# Building a Nanobody Interface on an XRE Family Regulator, Edit by Edit

The target is an XRE family transcriptional regulator from Pseudoalteromonas, and the chain used here may be only one domain of it. Regulators of this family typically bind DNA through a helix-turn-helix fold. The binder is a nanobody, a single antibody domain that makes contact through three loops, CDR1, CDR2 and CDR3. Every structure and every outcome below is computed from a modelled interface, and none has been measured.

Target sequence: MKSEDFRSFLNKYRLSKQQAMHIFGFKKTTYHKYTSPKYEEEMSNSVSIICECLDHMGKGKAKRYLELKLSTHRDKSVRKLLT

Starting nanobody: QVQLVESGGGLVQAGGSLRLSCAVSGRTASDDDMGWFRQAPGKEREFVAGISWTGRTTYVADSAKGRFTISRDNAKNSVYLQMDSLKPEDTALYYCAALWNADEDDWPQAKYYYYWGQGTQVTVSS

Here is the predicted structure of the unmutated complex.
């Protein structure tokens, strides 16, 4: 999985920076590295597997699971996906 | 190929106004948060203003607060900087830049921007 594919995944589920950091356990610097169009390396295998698994669930089920994972975030504005 | 093209710079007297435009091509502007930076000769590049990809959130640097307004028109793939009450210290080369899906804490940090325009010169005479 390349950074372009990761950005497409985030767009598909409309994940914000804070949501993606929470879901994937990224620090800010890792988030900016992996979303940069200048990053040419393959992403970690764990990121690829997470994205592939969510894509296999189908969009509706994946969105419900993502909101469950986001529900633990301390900032209420991060807990809900954009509609 | 992604390009950011600034326009609307020029020479203006102190107290005057200019509107800078940034046209985005090669991608949809609505995918990116956008920032305006400026650089005067011999100085570091300075953040001026940022706007979220939706246009709902803006942040203006203290040096420009109350005088400059950032806006966007995603249907035209464009971002704007309205500059009012211009001062000689606003003289600089103004750049627009793109940052993917971030927030206002990141916008002042030039290192996170990956697409930059060539700049448009603003000169404010006294």
């Amino acid at each position: 999985m390349k950074s372009e594919d990761f950005r497409s995944f985030l767009n598909k589920y409309r994940l914000s920076k804070q949501q993606a950091m929470h879901i994937f356990g990224f620090k800010k610097t890792t988030y900016h590295k992996y979303t940069s169009p200048k990053y040419e390396e393959e992403m970690s295998n764990s990121v690829s597997i997470i994205c592939e698994c969510l894509d296999h669930m189908g969009k509706g089920k994946a969105k419900r699971y993502l909101e469950l994972k986001l529900s633990t975030h301390r900032d209420k504005s991060v807990r809900k996906l954009l509609t | 190929q992604v390009q950011l093209v600034e326009s609307g710079g020029g020479l203006v007297q102190a107290g005057g106004s200019l509107r800078l435009s940034c046209a985005v091509s090669g991608r949809t502007a609505s995918d990116d948060d956008m920032g305006w930076f400026r650089q005067a000769p011999g100085k570091e590049r300075e953040f001026v203003a940022g706007i979220s990809w939706t246009g709902r959130t803006t942040y203006v640097a203290d040096s420009a607060k109350g005088r400059f307004t950032i806006s966007r028109d995603n249907a035209k793939n464009s971002v704007y900087l309205q500059m009012d009450s211009l001062k000689p210290e606003d003289t600089a080369l103004y750049y627009c830049a793109a940052l993917w899906n971030a927030d206002e804490d990141d916008w002042p940090q030039a290192k996170y921007y990956y697409y930059w325009g060539q700049g448009t010169q603003v000169t404010v005479s006294s």

Both chains are numbered sequentially from their first residue.

## The site and the starting interface

The site on the target is mostly helical, with loop residues at its edges. It mixes greasy patches (L10, L15, P37, L82) with many basic side chains (R7, R14, K17, K28, K38) and some polar ones, such as N11 and Q18.

In the starting model, CDR3 does nearly all the work. The binder's W100 lies against the target's R7, L10 and T35. N101 hydrogen-bonds to the backbone of L15 and to Y31. D103 pairs with K17, while D106 pairs with K17 and K28 and hydrogen-bonds to H32. Y112 rests on K28 and H32, and Y114 and Y115 cover P37. This design is the first "current lead". Each step edits the current lead, and an edit is kept only if the result is superior.

## Step 1: D31Y + W100F

This pair, one edit in CDR1 and one in CDR3, was superior by the score and became the current lead. D31 had no steady contact with the target; its replacement, the binder's Y31, lay against the target's N11. F100 kept W100's contacts with R7, L10 and T35 and added N11. Elsewhere, W53 of CDR2 now touched R14 and L82. A plausible reason is the added aromatic contact, but the pair was tested together, so neither edit can take the credit alone.

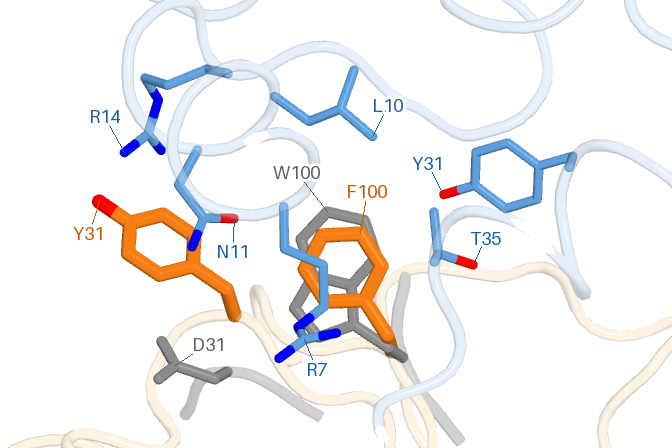
W100F and D31Y, with old side chains in gray, new ones in orange and the target's R7, L10, N11, R14, Y31 and T35 in blue. The close-ups each come from a single predicted structure, whose polar contacts are dashed; the text follows the consensus of the predictions, so the two can differ.

## Step 2: N101R

This single CDR3 edit was predicted to boost binding, and it was carried forward. N101 had used its side chain to hydrogen-bond to the backbone of the target's L15, and its own backbone to bond to the target's Y31. R101 kept both links and reached further, bonding to the backbone of L10 and to N11, and lying against N11 and L15. The likely reason is that arginine is longer and has more hydrogen-bonding groups than asparagine.

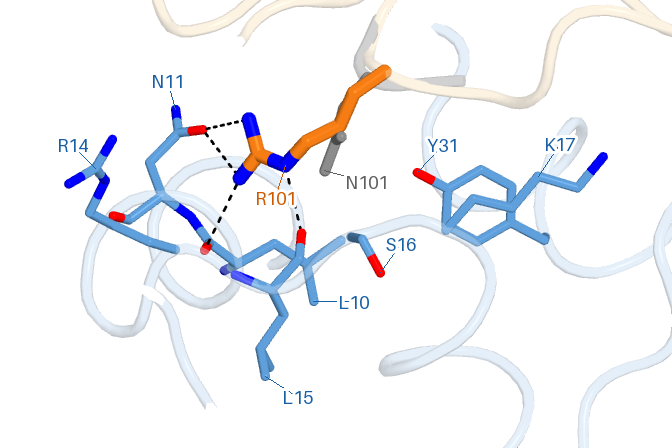
N101R beside the target's L10, N11, R14, L15, S16, K17 and Y31.

## Step 3: D106S + Y112H

With these two CDR3 edits the design was inferior by the score, so the current lead stayed. D106 had formed a salt bridge with the target's K17; S106 made only faint contact with H32. Y112 had rested on H32, and H112 held no steady contact. D103 also lost its hydrogen bond to Q18. Serine carries no charge to pair with lysine, which probably contributed, though the two edits cannot be separated.

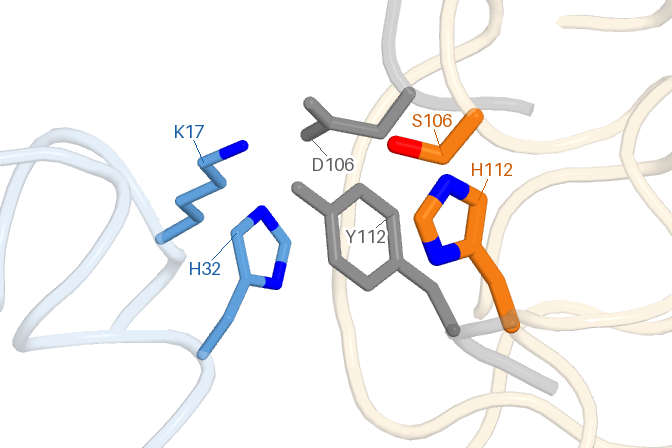
D106S and Y112H near the target's K17 and H32.

## Step 4: D103N + Y114M

This CDR3 pair was predicted to diminish binding sharply, and it was dropped. D103 had paired with the target's K17, lain against it, and hydrogen-bonded to Q18. N103 kept only weak contact with those two residues. M114, like Y114 before it, still covered P37. The lost charge pairing at 103 is the more visible change, since asparagine is close in size to aspartate but neutral. Even so, the drop belongs to the pair.

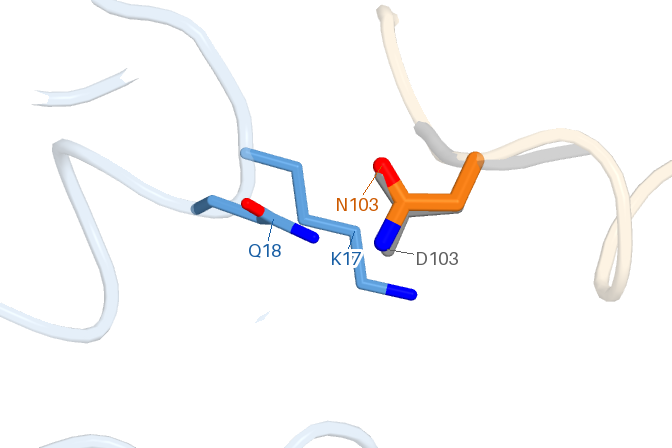
D103N near the target's K17 and Q18.

## Step 5: Y112I + Y114R

Far inferior by the score, this pair left the current lead unchanged. I112 lost the contact Y112 had made with the target's H32. R114 still lay against P37, but it put a positive charge in a region that already holds the target's K38. F100 also lost its contact with the target's Y31. D106 gained a salt bridge with K28, which evidently did not make up for the rest. The lost aromatic ring at 112 may be part of the reason, but the test does not isolate it.

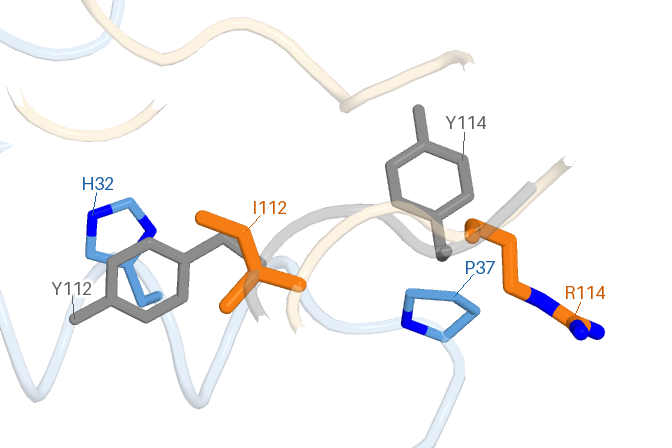
Y114R and Y112I near the target's H32 and P37.

## Step 6: F100G + Y112P

Here too the prediction was a large loss, and the current lead stayed. F100 had been nestled among the target's R7, L10, Y31 and T35, and Y112 had rested on H32. After the edits, the model placed neither G100 nor P112 with confidence, so no contacts can be credited to them. Glycine has no side chain to fill the space a phenylalanine occupied, a likely contributor to a result that both edits share.

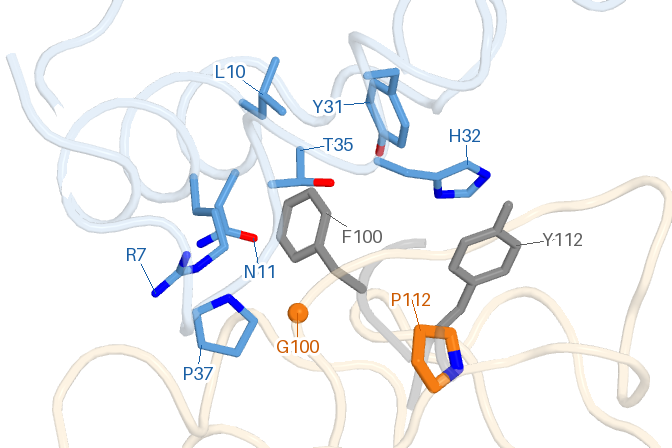
F100G and Y112P near the target's R7, L10, N11, Y31, H32, T35 and P37.

## Step 7: R101G

Tested alone, this edit was far inferior by the score and was not kept. R101's side chain had bonded to the backbone of the target's L10 and L15 and to N11. With G101 all of that vanished, leaving only the link from the binder's backbone to the target's Y31. F100 lost its contact with that same Y31, and D103 no longer lay against K17. Because nothing else was edited, the drop can be assigned to position 101, probably through the loss of the arginine side chain.

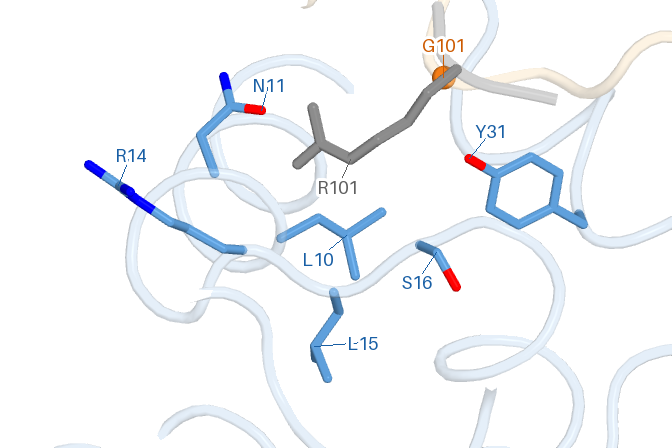
R101G near the target's L10, N11, R14, L15, S16 and Y31.

## Step 8: T54Y + Y114E

This pair, one edit in CDR2 and one in CDR3, was predicted to diminish binding, so the current lead held. Y54 made fuller contact with the target's L82, which T54 had only grazed. E114 still lay against P37, as Y114 had. The one listed loss was F100's contact with the target's Y31. That is a thin explanation, and the contacts do not show which edit did the harm.

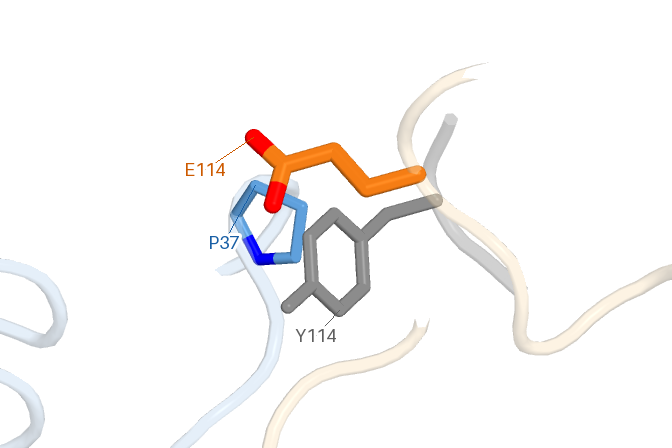
Y114E beside the target's P37.

## Step 9: W53E + D103S

The design came out inferior by the score, and both edits were dropped. W53 of CDR2 had covered the target's R14, S16 and L82, whereas E53 made only slight contact with R14 and L82. In CDR3, S103 lost D103's salt bridge with K17 and its hydrogen bond to Q18. R101 also stopped resting on N11, while D106 gained a salt bridge with K28. The likely cost is a broad aromatic surface at 53, a negative charge at 103, or both.

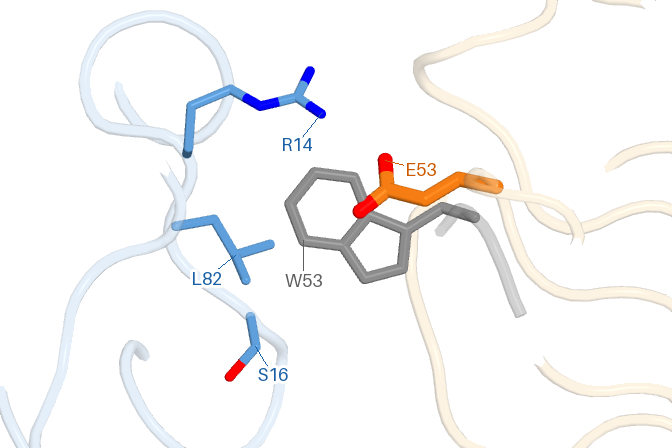
W53E near the target's R14, S16 and L82.

## Step 10: D32Y

This CDR1 edit scored level with the current lead, so it was not carried forward. Neither D32 nor Y32 had a steady contact with the target. Changes appeared elsewhere: the binder's R27 formed a salt bridge with E4, D106 paired with K28, and Y115 touched P37, while F100 lost the target's Y31 and D103 no longer lay against K17. These gains and losses may roughly cancel.

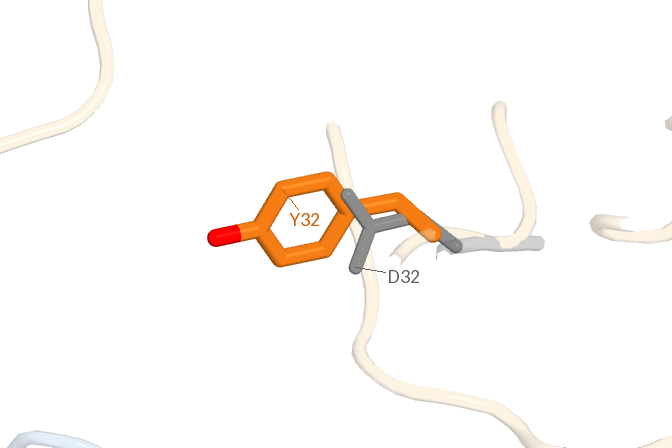
D32Y, with no target residue close enough to be drawn.

## Step 11: D32Y + A110E

The same CDR1 edit, now joined by one in CDR3, was superior by the score, and the pair became the current lead. Neither Y32 nor E110 touched the target steadily. As in step 10, R27 paired with E4, D106 paired with K28, and F100 lost the target's Y31. Since D32Y alone had made no difference, A110E seems to matter, at least alongside Y32. The contacts do not say how.

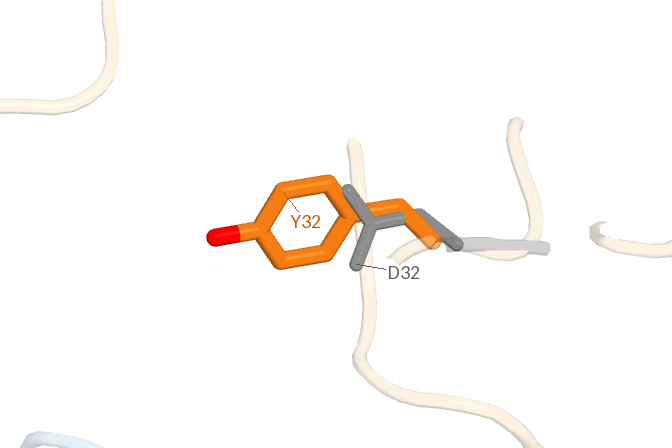
D32Y, with no target residue close enough to be drawn.

## Step 12: Y112L

Swapping this CDR3 tyrosine for leucine left the score about where it was, and the current lead was kept. L112 still rested on the target's H32, as Y112 had, although D106 lost its salt bridge with K28. Leucine is bulky and greasy enough to keep that contact without a ring, which may be why the change cost so little.

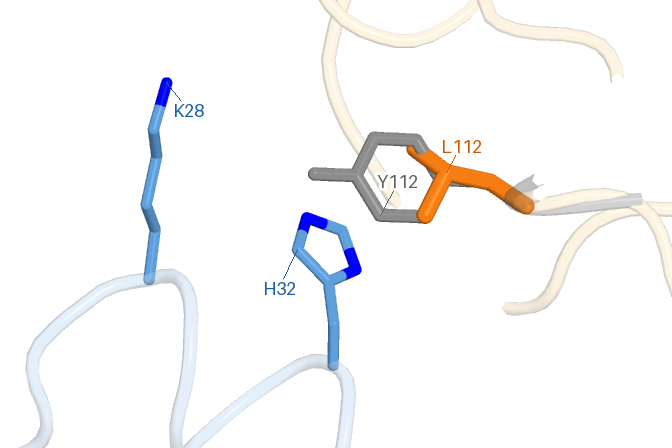
Y112L near the target's K28 and H32.

## Step 13: R56F + A102Y

These edits, in CDR2 and CDR3, were together predicted to diminish binding severely, and neither was kept. The contacts would suggest otherwise. F56 grazed the target's L82 just as R56 had. Y102 went from A102's slight touch on K17 and H32 to lying against Y31 and H32, with a hydrogen bond to the backbone of H32. The contacts therefore don't explain the drop. One possibility is that a large ring in place of a small alanine strains the crowded loop.

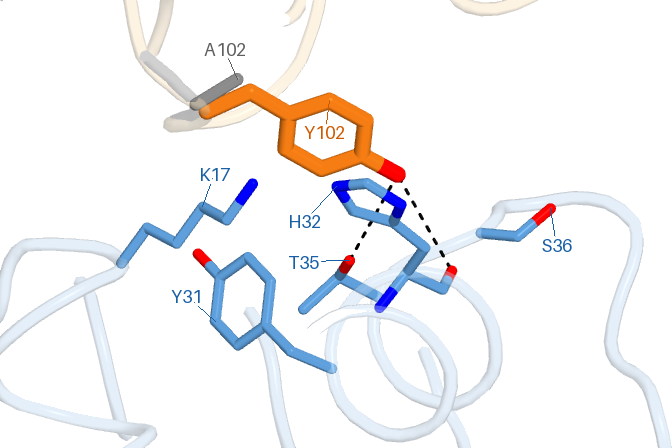
A102Y near the target's K17, Y31, H32, T35 and S36.

## Step 14: F100Q

This lone edit was inferior by the score, and the current lead stayed. F100 had lain against the target's R7, L10 and T35; Q100 kept R7 and T35 but lost L10. R101 next door also lost its bond to the backbone of L10 and its contact with N11. A polar glutamine is probably a poorer partner for a greasy leucine than an aromatic ring is.

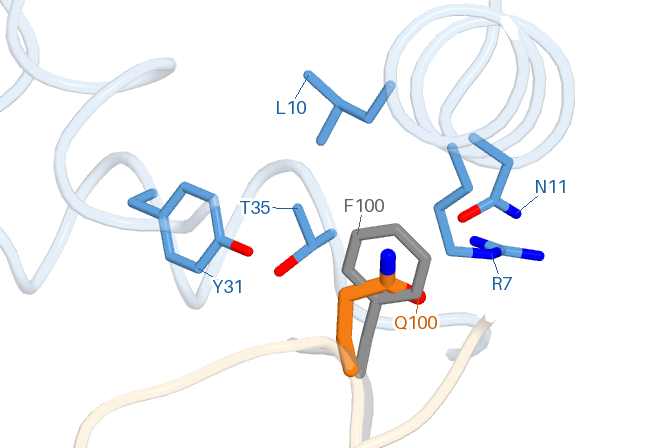
F100Q near the target's R7, L10, N11, Y31 and T35.

## Step 15: D106N

On its own, this CDR3 edit was predicted to diminish binding, and it was dropped. D106 had formed salt bridges with both K17 and K28 of the target. N106 kept only a hydrogen bond to K17. The two side chains are nearly the same size, so the missing negative charge is the likely reason.

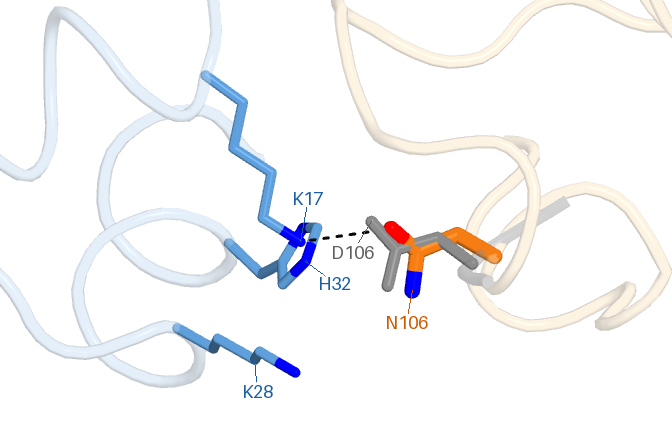
D106N near the target's K17, K28 and H32.

## Step 16: R101N

This edit put back the starting residue at 101, now in a changed background, and was far inferior by the score. The current lead kept its arginine. N101 still bonded to the backbone of the target's L15, and its own backbone still bonded to Y31, but the side-chain links to L10 and N11 were gone. The shorter side chain probably cannot span the same set of partners, in keeping with step 2.

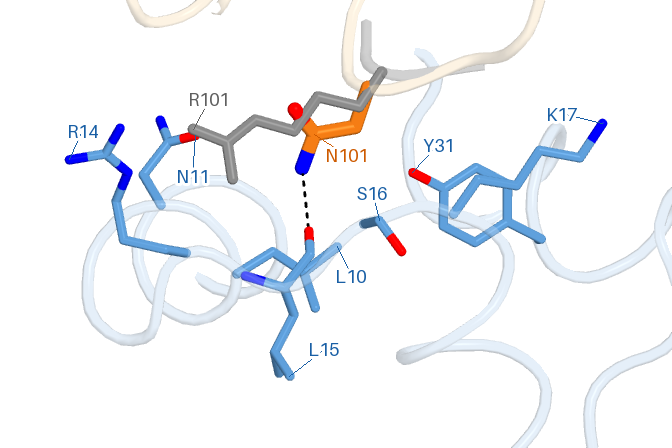
R101N near the target's L10, N11, R14, L15, S16, K17 and Y31.

## Step 17: F100R + R101G

This neighboring pair in CDR3 was predicted to weaken binding greatly, and the current lead stayed. F100's contacts with the target's R7, L10 and T35 and all of R101's hydrogen bonds disappeared from the confident part of the model, which could place neither new residue reliably. Arginine at 100 would also bring positive charge toward the target's R7, a likely handicap. R101G had been harmful alone, so the share due to F100R is unknown.

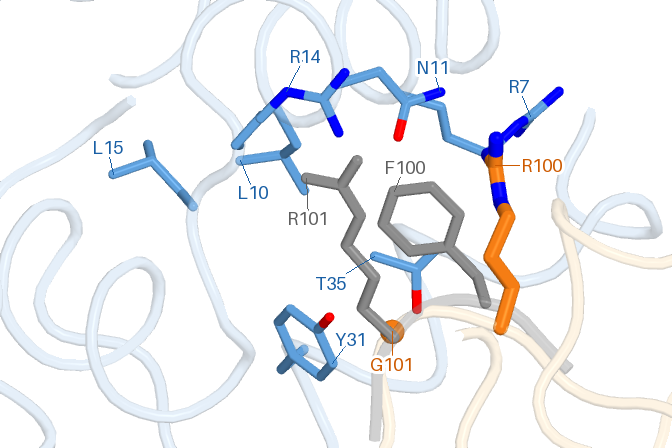
R101G and F100R near the target's R7, L10, N11, R14, L15, Y31 and T35.

## Step 18: M34V

This CDR1 edit was superior by the score and became the current lead. Neither M34 nor V34 touched the target steadily. The gains were nearby: the binder's Y31 now lay against R7 and S8 as well as N11, and F100 regained its contact with the target's Y31. Valine is smaller than methionine, so the effect may come from a slight resettling of the loops, though the contacts cannot prove it.

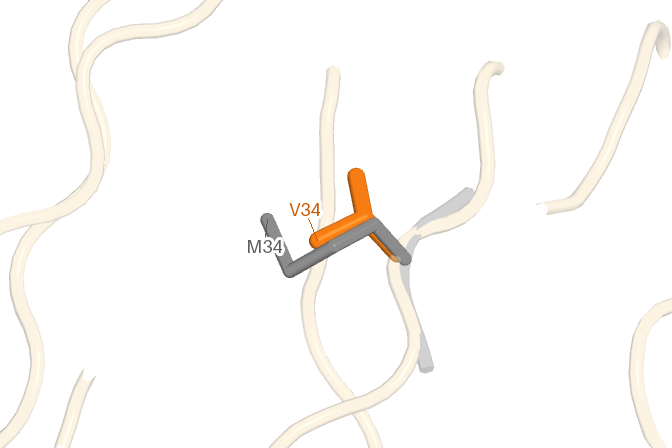
M34V, with no target residue close enough to be drawn.

## The final design

The lead after step 18 is the best design of the run, and it is predicted to be far superior to the starting nanobody. It carries D31Y, D32Y, M34V, W100F, N101R and A110E.

Final nanobody: QVQLVESGGGLVQAGGSLRLSCAVSGRTASYYDVGWFRQAPGKEREFVAGISWTGRTTYVADSAKGRFTISRDNAKNSVYLQMDSLKPEDTALYYCAALFRADEDDWPQEKYYYYWGQGTQVTVSS

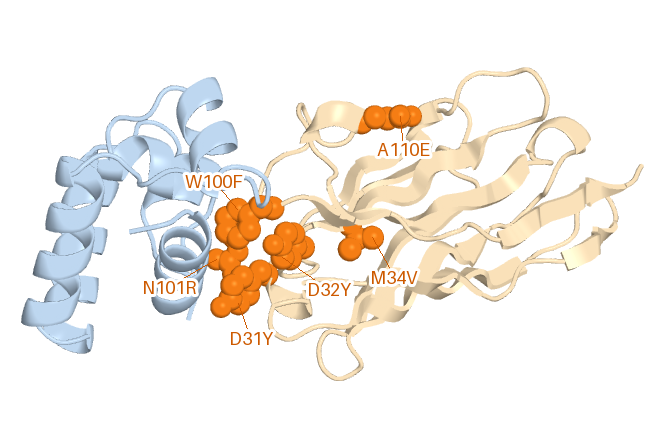
The whole final complex, with the target in pale blue, the binder in pale orange and the side chains that differ from the start as orange spheres.

## What this target wants from a binder

The predictions favor a CDR3 that combines one greasy anchor, one long hydrogen-bonding side chain and two acids. At 100, they favor an aromatic residue against the target's R7, L10 and T35: glutamine was worse alone, and glycine and arginine did badly in pairs. At 101, they favor arginine most clearly of all, since it improved on asparagine, and both glycine and a return to asparagine were far worse alone.

The target's K17 and K28 call for negative charge. At 106, aspartate is favored over asparagine by a clean test. At 103, it is favored over asparagine and serine, but only from paired edits.

Around the edges, the predictions favor side chains with enough surface. Position 112 accepts tyrosine or leucine, both of which cover H32; histidine, isoleucine and proline appeared only in losing pairs. Tyrosine at 114 sits over P37 and K38, and methionine, arginine and glutamate there all came in losing pairs, even though each still touched P37. Tryptophan at 53 covers R14 and L82, and its one replacement, glutamate, was also part of a losing pair. Tyrosine at 31 adds contact with R7, S8 and N11, though its own contribution was never isolated.

What to avoid, then, is trimming the side chains at 100 and 101 or neutralizing the acid at 106. Extra contact is no guarantee either, as A102Y showed when it came with R56F. Residues that never touch the target can still matter: M34V helped alone, and A110E appeared to help beside D32Y. For these the contacts offer hints at most, and only an experiment could tell whether any of these designs binds.